A nanobody against the competence protein ComEA

The target is competence protein ComEA from Gammaproteobacteria: MIRTICLAALLTLGGMTAANDVASEPTVNINQADAATLAEALHGVGLARAEAIVRYREANGGFMTPEELANVSGIGLATVDRNQARIRVSDEE

The starting nanobody, numbered sequentially like the target, is: EVQLVESGGGLVQAGESLRLSCAASGSTFGILTMGWYRQPPGKQREGVAAITYLGIKNYAESVKGRFAISKANAKNTVYLQMNSLRPEDTAVYYCKVSQEKAPYWGQGTQVTVSS

Every structure and every effect on binding described here comes from computation, not measurement.

The first candidate carries K96N, E100N and P103Y, all in CDR3, and underperforms the starting design in silico. Lys96 forms a salt bridge with the target's Glu68 and a hydrogen bond to its Tyr56, whereas the short, neutral asparagine only grazes Glu68. Asn100 keeps a hydrogen bond to the backbone of target Leu77 but no longer packs against that residue, and the binder's Gln99 loses its backbone hydrogen bond to target Asn71. Tyr103 does cover more of the target than proline, reaching Tyr56 and Asn60 as well as Asn71. The lost salt bridge is a plausible cause, though the swaps cannot be separated here. The starting design remains the reference, the best so far, on which each new candidate is built.

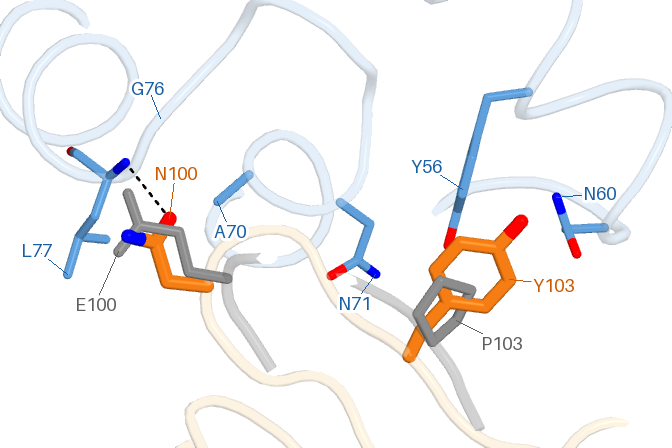
P103Y and E100N near target Tyr56, Asn60, Asn71 and Leu77, with old side chains in gray, new ones in orange and target residues in blue. Dashes in these pictures mark polar contacts in a single prediction; the text goes by what most predictions agree on, which may be fewer bonds.

Y59F, in CDR2, leaves the modelled interaction about the same. Either ring only brushes the target's Met64, so the tyrosine hydroxyl appears to add little. The swap is not kept.

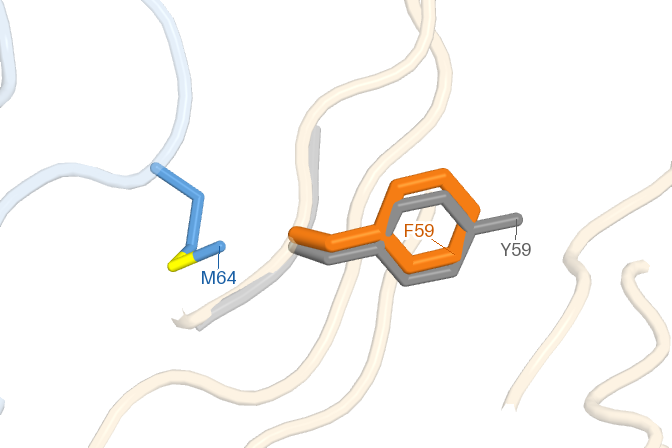
Y59F beside target Met64.

With A102G, in CDR3, the modelled interaction gets much weaker. Ala102 makes only a glancing contact with the target's Asn71, yet the glycine variant has no reliable docked position. So small a contact does not explain the loss. Glycine allows more backbone conformations and may loosen the loop. Alanine stays.

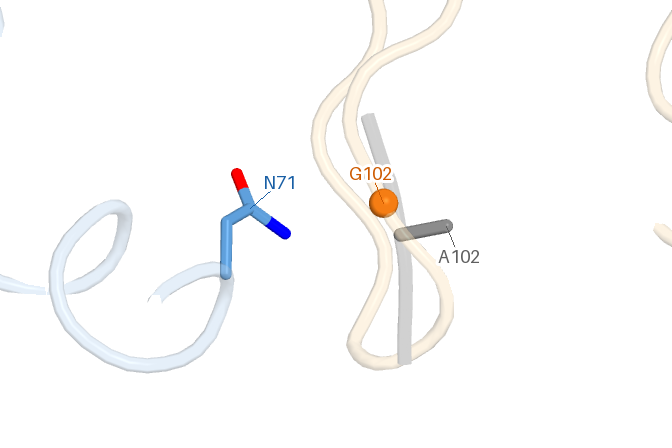
A102G beside target Asn71.

The next candidate, P103F, outperforms the reference in silico. Proline packs only against the target's Asn71, while phenylalanine extends across Tyr56, Asn60 and Asn71, and the binder's neighboring Ala102 gains a backbone hydrogen bond to Asn71. A broad aromatic ring probably suits this helical surface because it can lie against both another ring and flat amide groups. Tyrosine reaches the same residues in the first candidate, where the other swaps may mask a benefit. The Phe103 design becomes the reference.

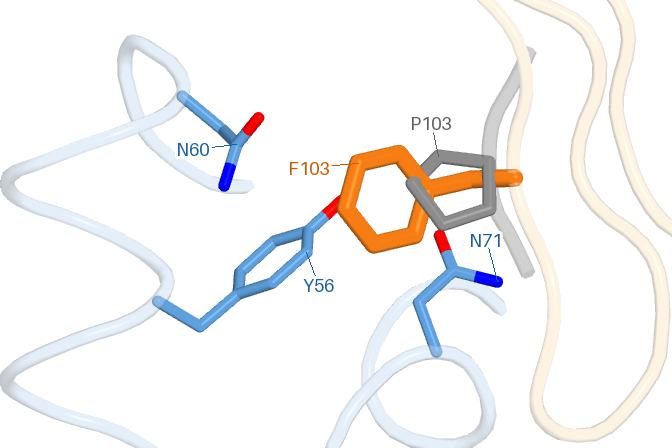
P103F with target Tyr56, Asn60 and Asn71.

Y53R, in CDR2, is expected to leave affinity essentially unchanged. Tyr53 lies at the fringe of the target's Glu67. Arginine could in principle pair with that carboxylate, but it settles into no consistent contact, and the reference stands.

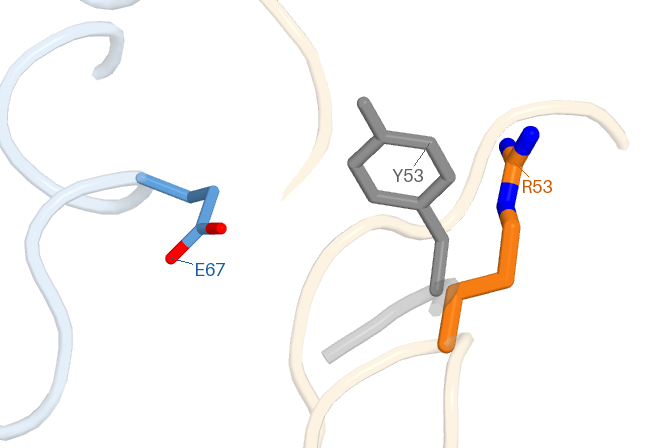
Y53R near target Glu67.

L32K, in CDR1, is expected to reduce affinity sharply. Leu32 packs against the target's Leu77, and with lysine in its place the complex cannot be modelled with confidence. The likely reason is that a charged group, costly to strip of water, replaces one partner in a hydrophobic pair. Leucine is retained.

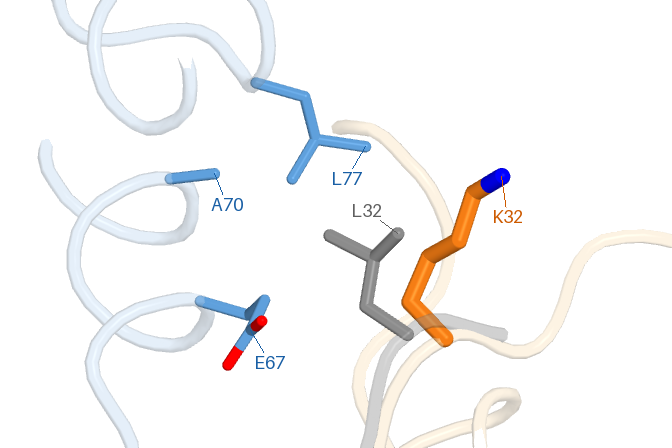
L32K with target Glu67, Ala70 and Leu77.

Q99R, in CDR3, performs about as well as the reference in silico. This position bonds to the target's Asn71 through its backbone, which arginine does equally well, so the side chain seems to matter little. The binder's Thr33 loses its hydrogen bond to target Thr65 without evident cost. The swap is set aside.

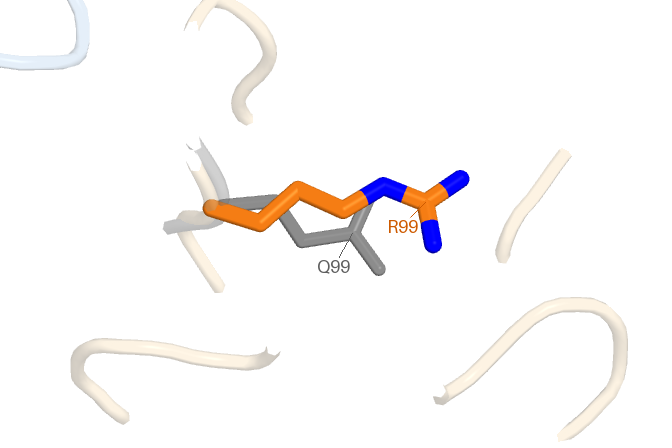
Q99R, with no target residue near enough to be drawn.

The K96W candidate underperforms badly in silico. In the reference, Lys96 hydrogen-bonds to the target's Tyr56 and Asn71 and pairs with its Glu68. Tryptophan is bulky and uncharged, a poor match for this polar cluster, and no convincing binding arrangement emerges.

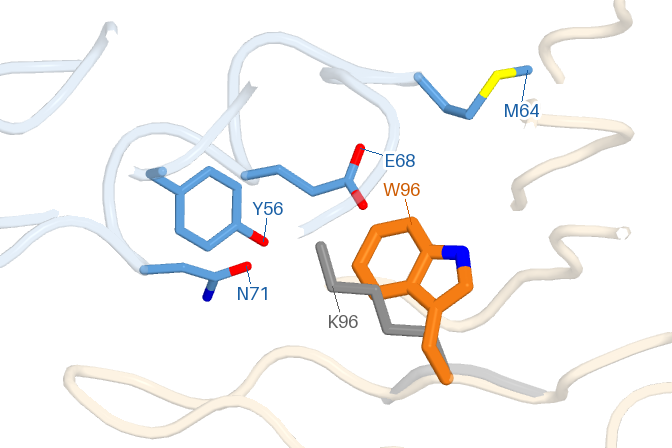
K96W laid onto the earlier design's pose, with target Tyr56, Met64, Glu68 and Asn71.

With K96N alone, the modelled interaction again gets much weaker, and the nanobody's placement is uncertain. Since a small polar residue fares as poorly as a large aromatic one, crowding cannot be the whole explanation. The site probably needs lysine's positive charge and the reach to bring it to the target's Glu68. Lys96 stays.

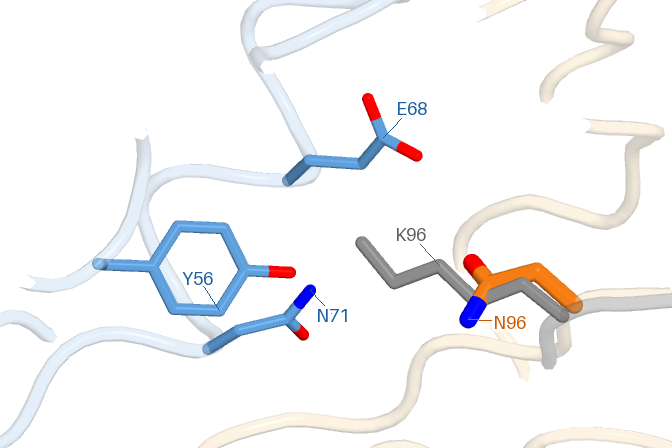
K96N with target Tyr56, Glu68 and Asn71.

T33V, in CDR1, is expected to enhance affinity. In the reference, Thr33 hydrogen-bonds to the target's Thr65 and packs against its Glu68. Valine has nearly the same shape, with a methyl in place of the hydroxyl, and packs against both. A hydrogen bond at an interface must repay the loss of bonds to water, and here a snug nonpolar contact seems to be worth more. Val33 joins Phe103 in the reference.

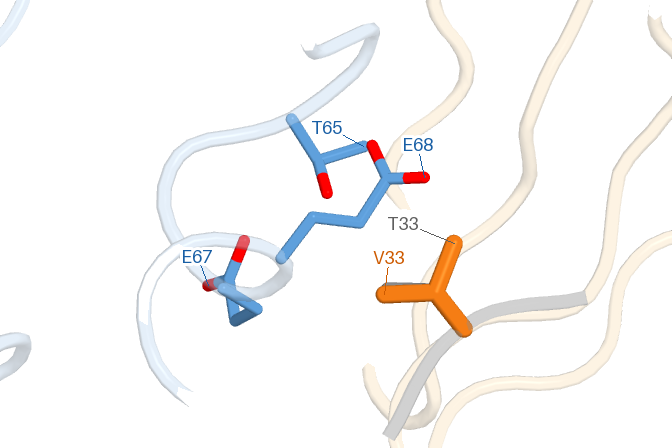
T33V with target Thr65, Glu67 and Glu68.

T52N, in CDR2, makes little difference to the modelled interaction. Threonine packs against the target's Thr65, while asparagine rests against Glu67 and hydrogen-bonds to it. The exchange looks even, and the reference keeps threonine.

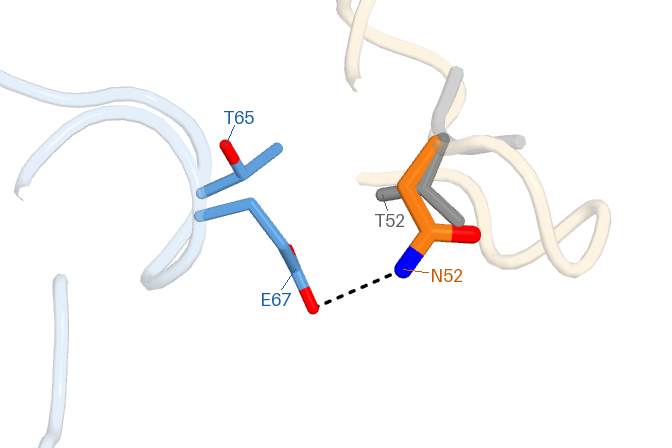
T52N with target Thr65 and Glu67.

When F29D in CDR1 is combined with K101N and F103P in CDR3, the modelled interaction gets weaker. Position 29 has no lasting contact in either form, and Asn101 preserves the main-chain hydrogen bond that lysine makes with the target's Ala70. Pro103 touches target Tyr56 and Asn71 but misses Asn60. Elsewhere in the binder, Ala102 loses its backbone bond to Asn71, and Val33 shifts from the target's Thr65 to its Glu67. Removal of the ring at 103 is the likeliest cause, although this candidate does not isolate it. None of the swaps is kept.

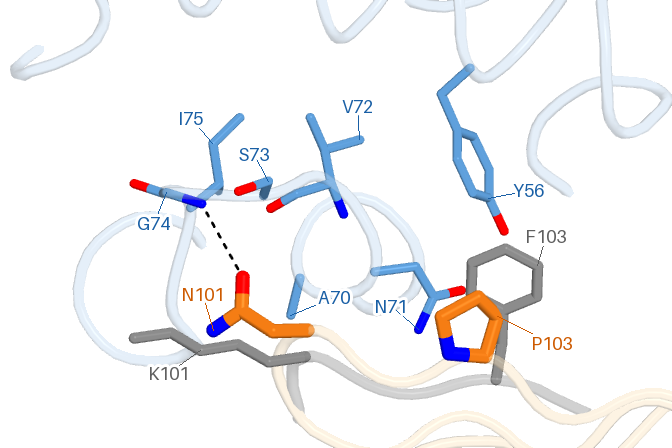
K101N and F103P with target Tyr56, Ala70, Asn71 and the loop from Val72 to Ile75.

A candidate with V33T, A102V and F103P falls far below the reference in silico. Thr33 regains its hydrogen bond to the target's Thr65, but Val102 hardly meets target Asn71, Pro103 packs against Asn71 alone, and the binder's Lys96 loses its bond to the same residue. Both earlier gains are undone at once, so the effect of valine at 102 cannot be judged. The reference is unchanged.

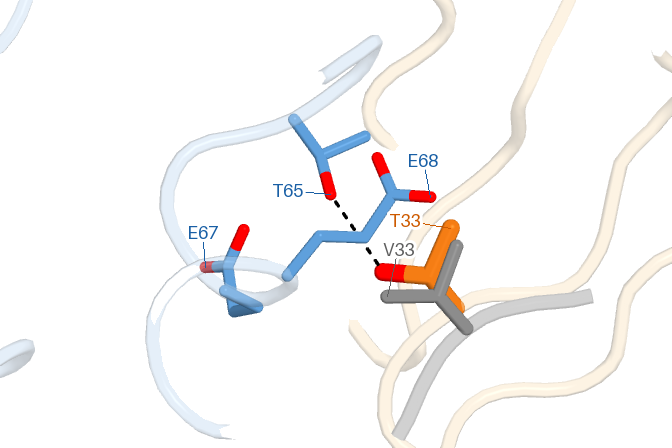
V33T with target Thr65, Glu67 and Glu68.

F103P by itself is expected to reduce affinity greatly. Packing against the target's Tyr56 and Asn60 disappears, as do the hydrogen bonds from the binder's Lys96 and Ala102 to target Asn71. Phe103, which stays, thus appears both to cover surface and to hold its neighbors in place. The contacts do not clearly explain why the loss is milder when F29D and K101N accompany this swap.

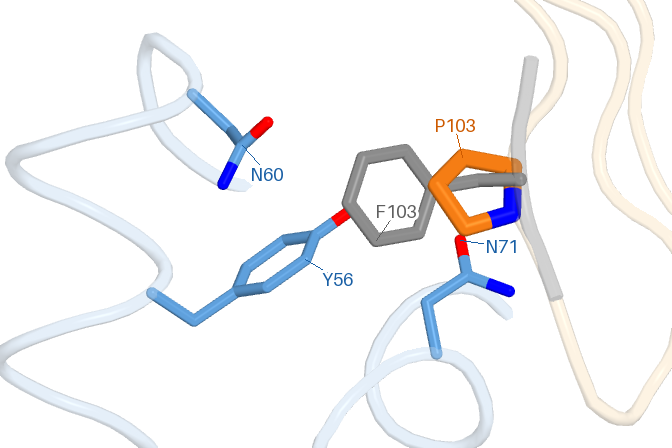
F103P with target Tyr56, Asn60 and Asn71.

With T52N, K101Q and A102P together, the modelled interaction gets stronger. Asn52 again trades the target's Thr65 for Glu67. Gln101 keeps the main-chain bond to target Ala70, adds side-chain hydrogen bonds to the backbone of Ala70 and Ile75, and bonds to Asn71 through its own backbone. Pro102 retains the backbone bond to Asn71 and may stiffen the loop, which would fit the poor result with glycine. The binder's Asn58 gains packing against target Met64, while Lys96 gives up its bond to Asn71. Because T52N alone is neutral, the gain probably involves the CDR3 swaps, but neither can be credited separately. All three enter the reference.

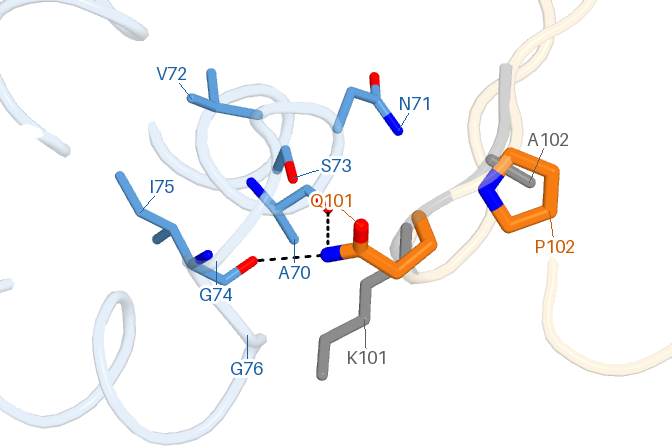
K101Q and A102P with target Ala70, Asn71 and the loop from Val72 to Gly76.

Y53R, tried on this new reference, again performs about the same in silico. Tyrosine's faint contact with the target's Glu67 is lost and arginine forms no stable replacement. A nearby opposite charge is evidently no guarantee of a salt bridge, and tyrosine stays.

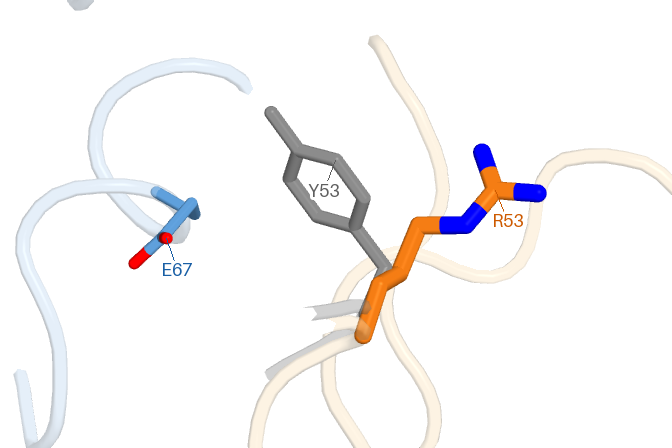
Y53R near target Glu67.

F29D alone has no appreciable effect on predicted affinity. Neither side chain holds a contact with the target, which probably explains why so drastic a chemical change is tolerated. It is not carried forward.

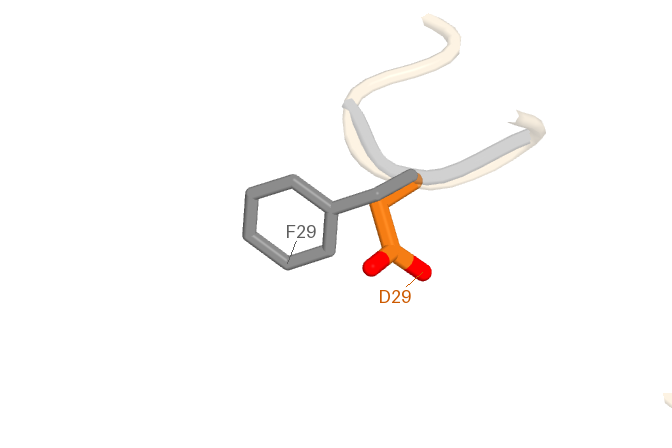
F29D, with no target residue within drawing range.

With V33I, the modelled interaction gets far weaker. Isoleucine still packs against the target's Glu68 but meets Glu67 instead of Thr65, which the binder's Asn58 now touches. Gln101, over in CDR3, loses its main-chain bond to target Ala70. One extra carbon seems enough to shift how the nanobody sits, suggesting that the site has room for valine and little more. Val33 stays.

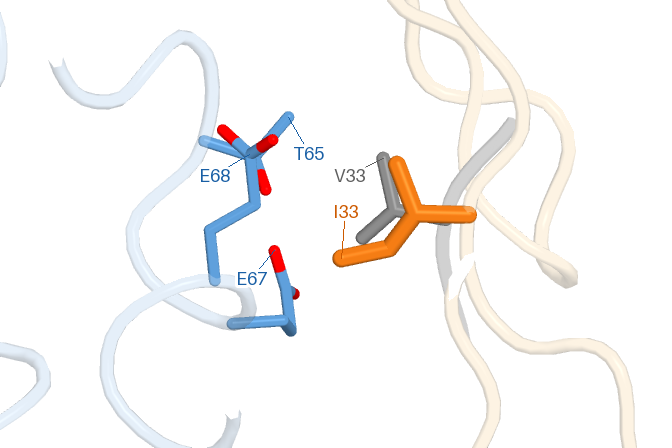
V33I with target Thr65, Glu67 and Glu68.

The best design overall carries T33V, T52N, K101Q, A102P and P103F. It far outperforms the starting nanobody in silico, and its interface is predicted with confidence.

Its sequence is: EVQLVESGGGLVQAGESLRLSCAASGSTFGILVMGWYRQPPGKQREGVAAINYLGIKNYAESVKGRFAISKANAKNTVYLQMNSLRPEDTAVYYCKVSQEQPFYWGQGTQVTVSS

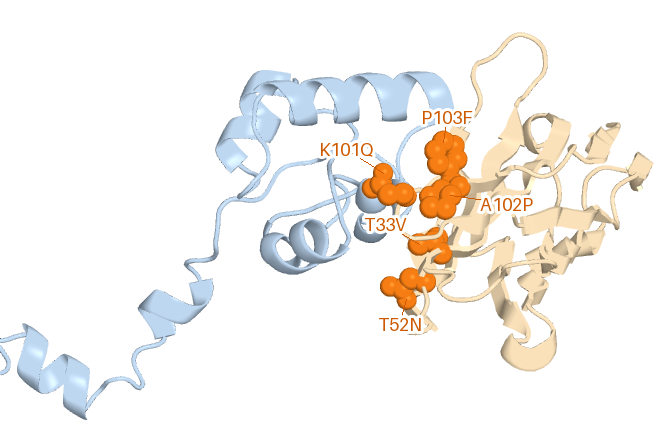
The whole final complex, with the target in pale blue, the binder in pale orange and side chains that differ from the start as orange spheres.

Against ComEA, the predictions favor a binder with lysine at 96 to pair with the target's Glu68, an aromatic ring at 103 to cover its Tyr56, Asn60 and Asn71, and a hydrophobic leucine at 32 to meet its Leu77. Position 33 does best with a small nonpolar side chain, valine, against target Thr65 and Glu68. Glutamine at 101 and proline at 102, favored in combination with asparagine at 52, bond to the target around Ala70, Asn71 and Ile75. The binder's framework also takes part, with Tyr37 against target Gly61, Gly62, Met64 and Glu68 and Trp105 against Asn60, though neither is varied here. Binder positions 29, 52, 53, 59 and 99 tolerate the single swaps tried without gaining from them. The models argue against removing the charge at 96, introducing lysine at 32, enlarging the side chain at 33, placing glycine at 102 or returning to proline at 103.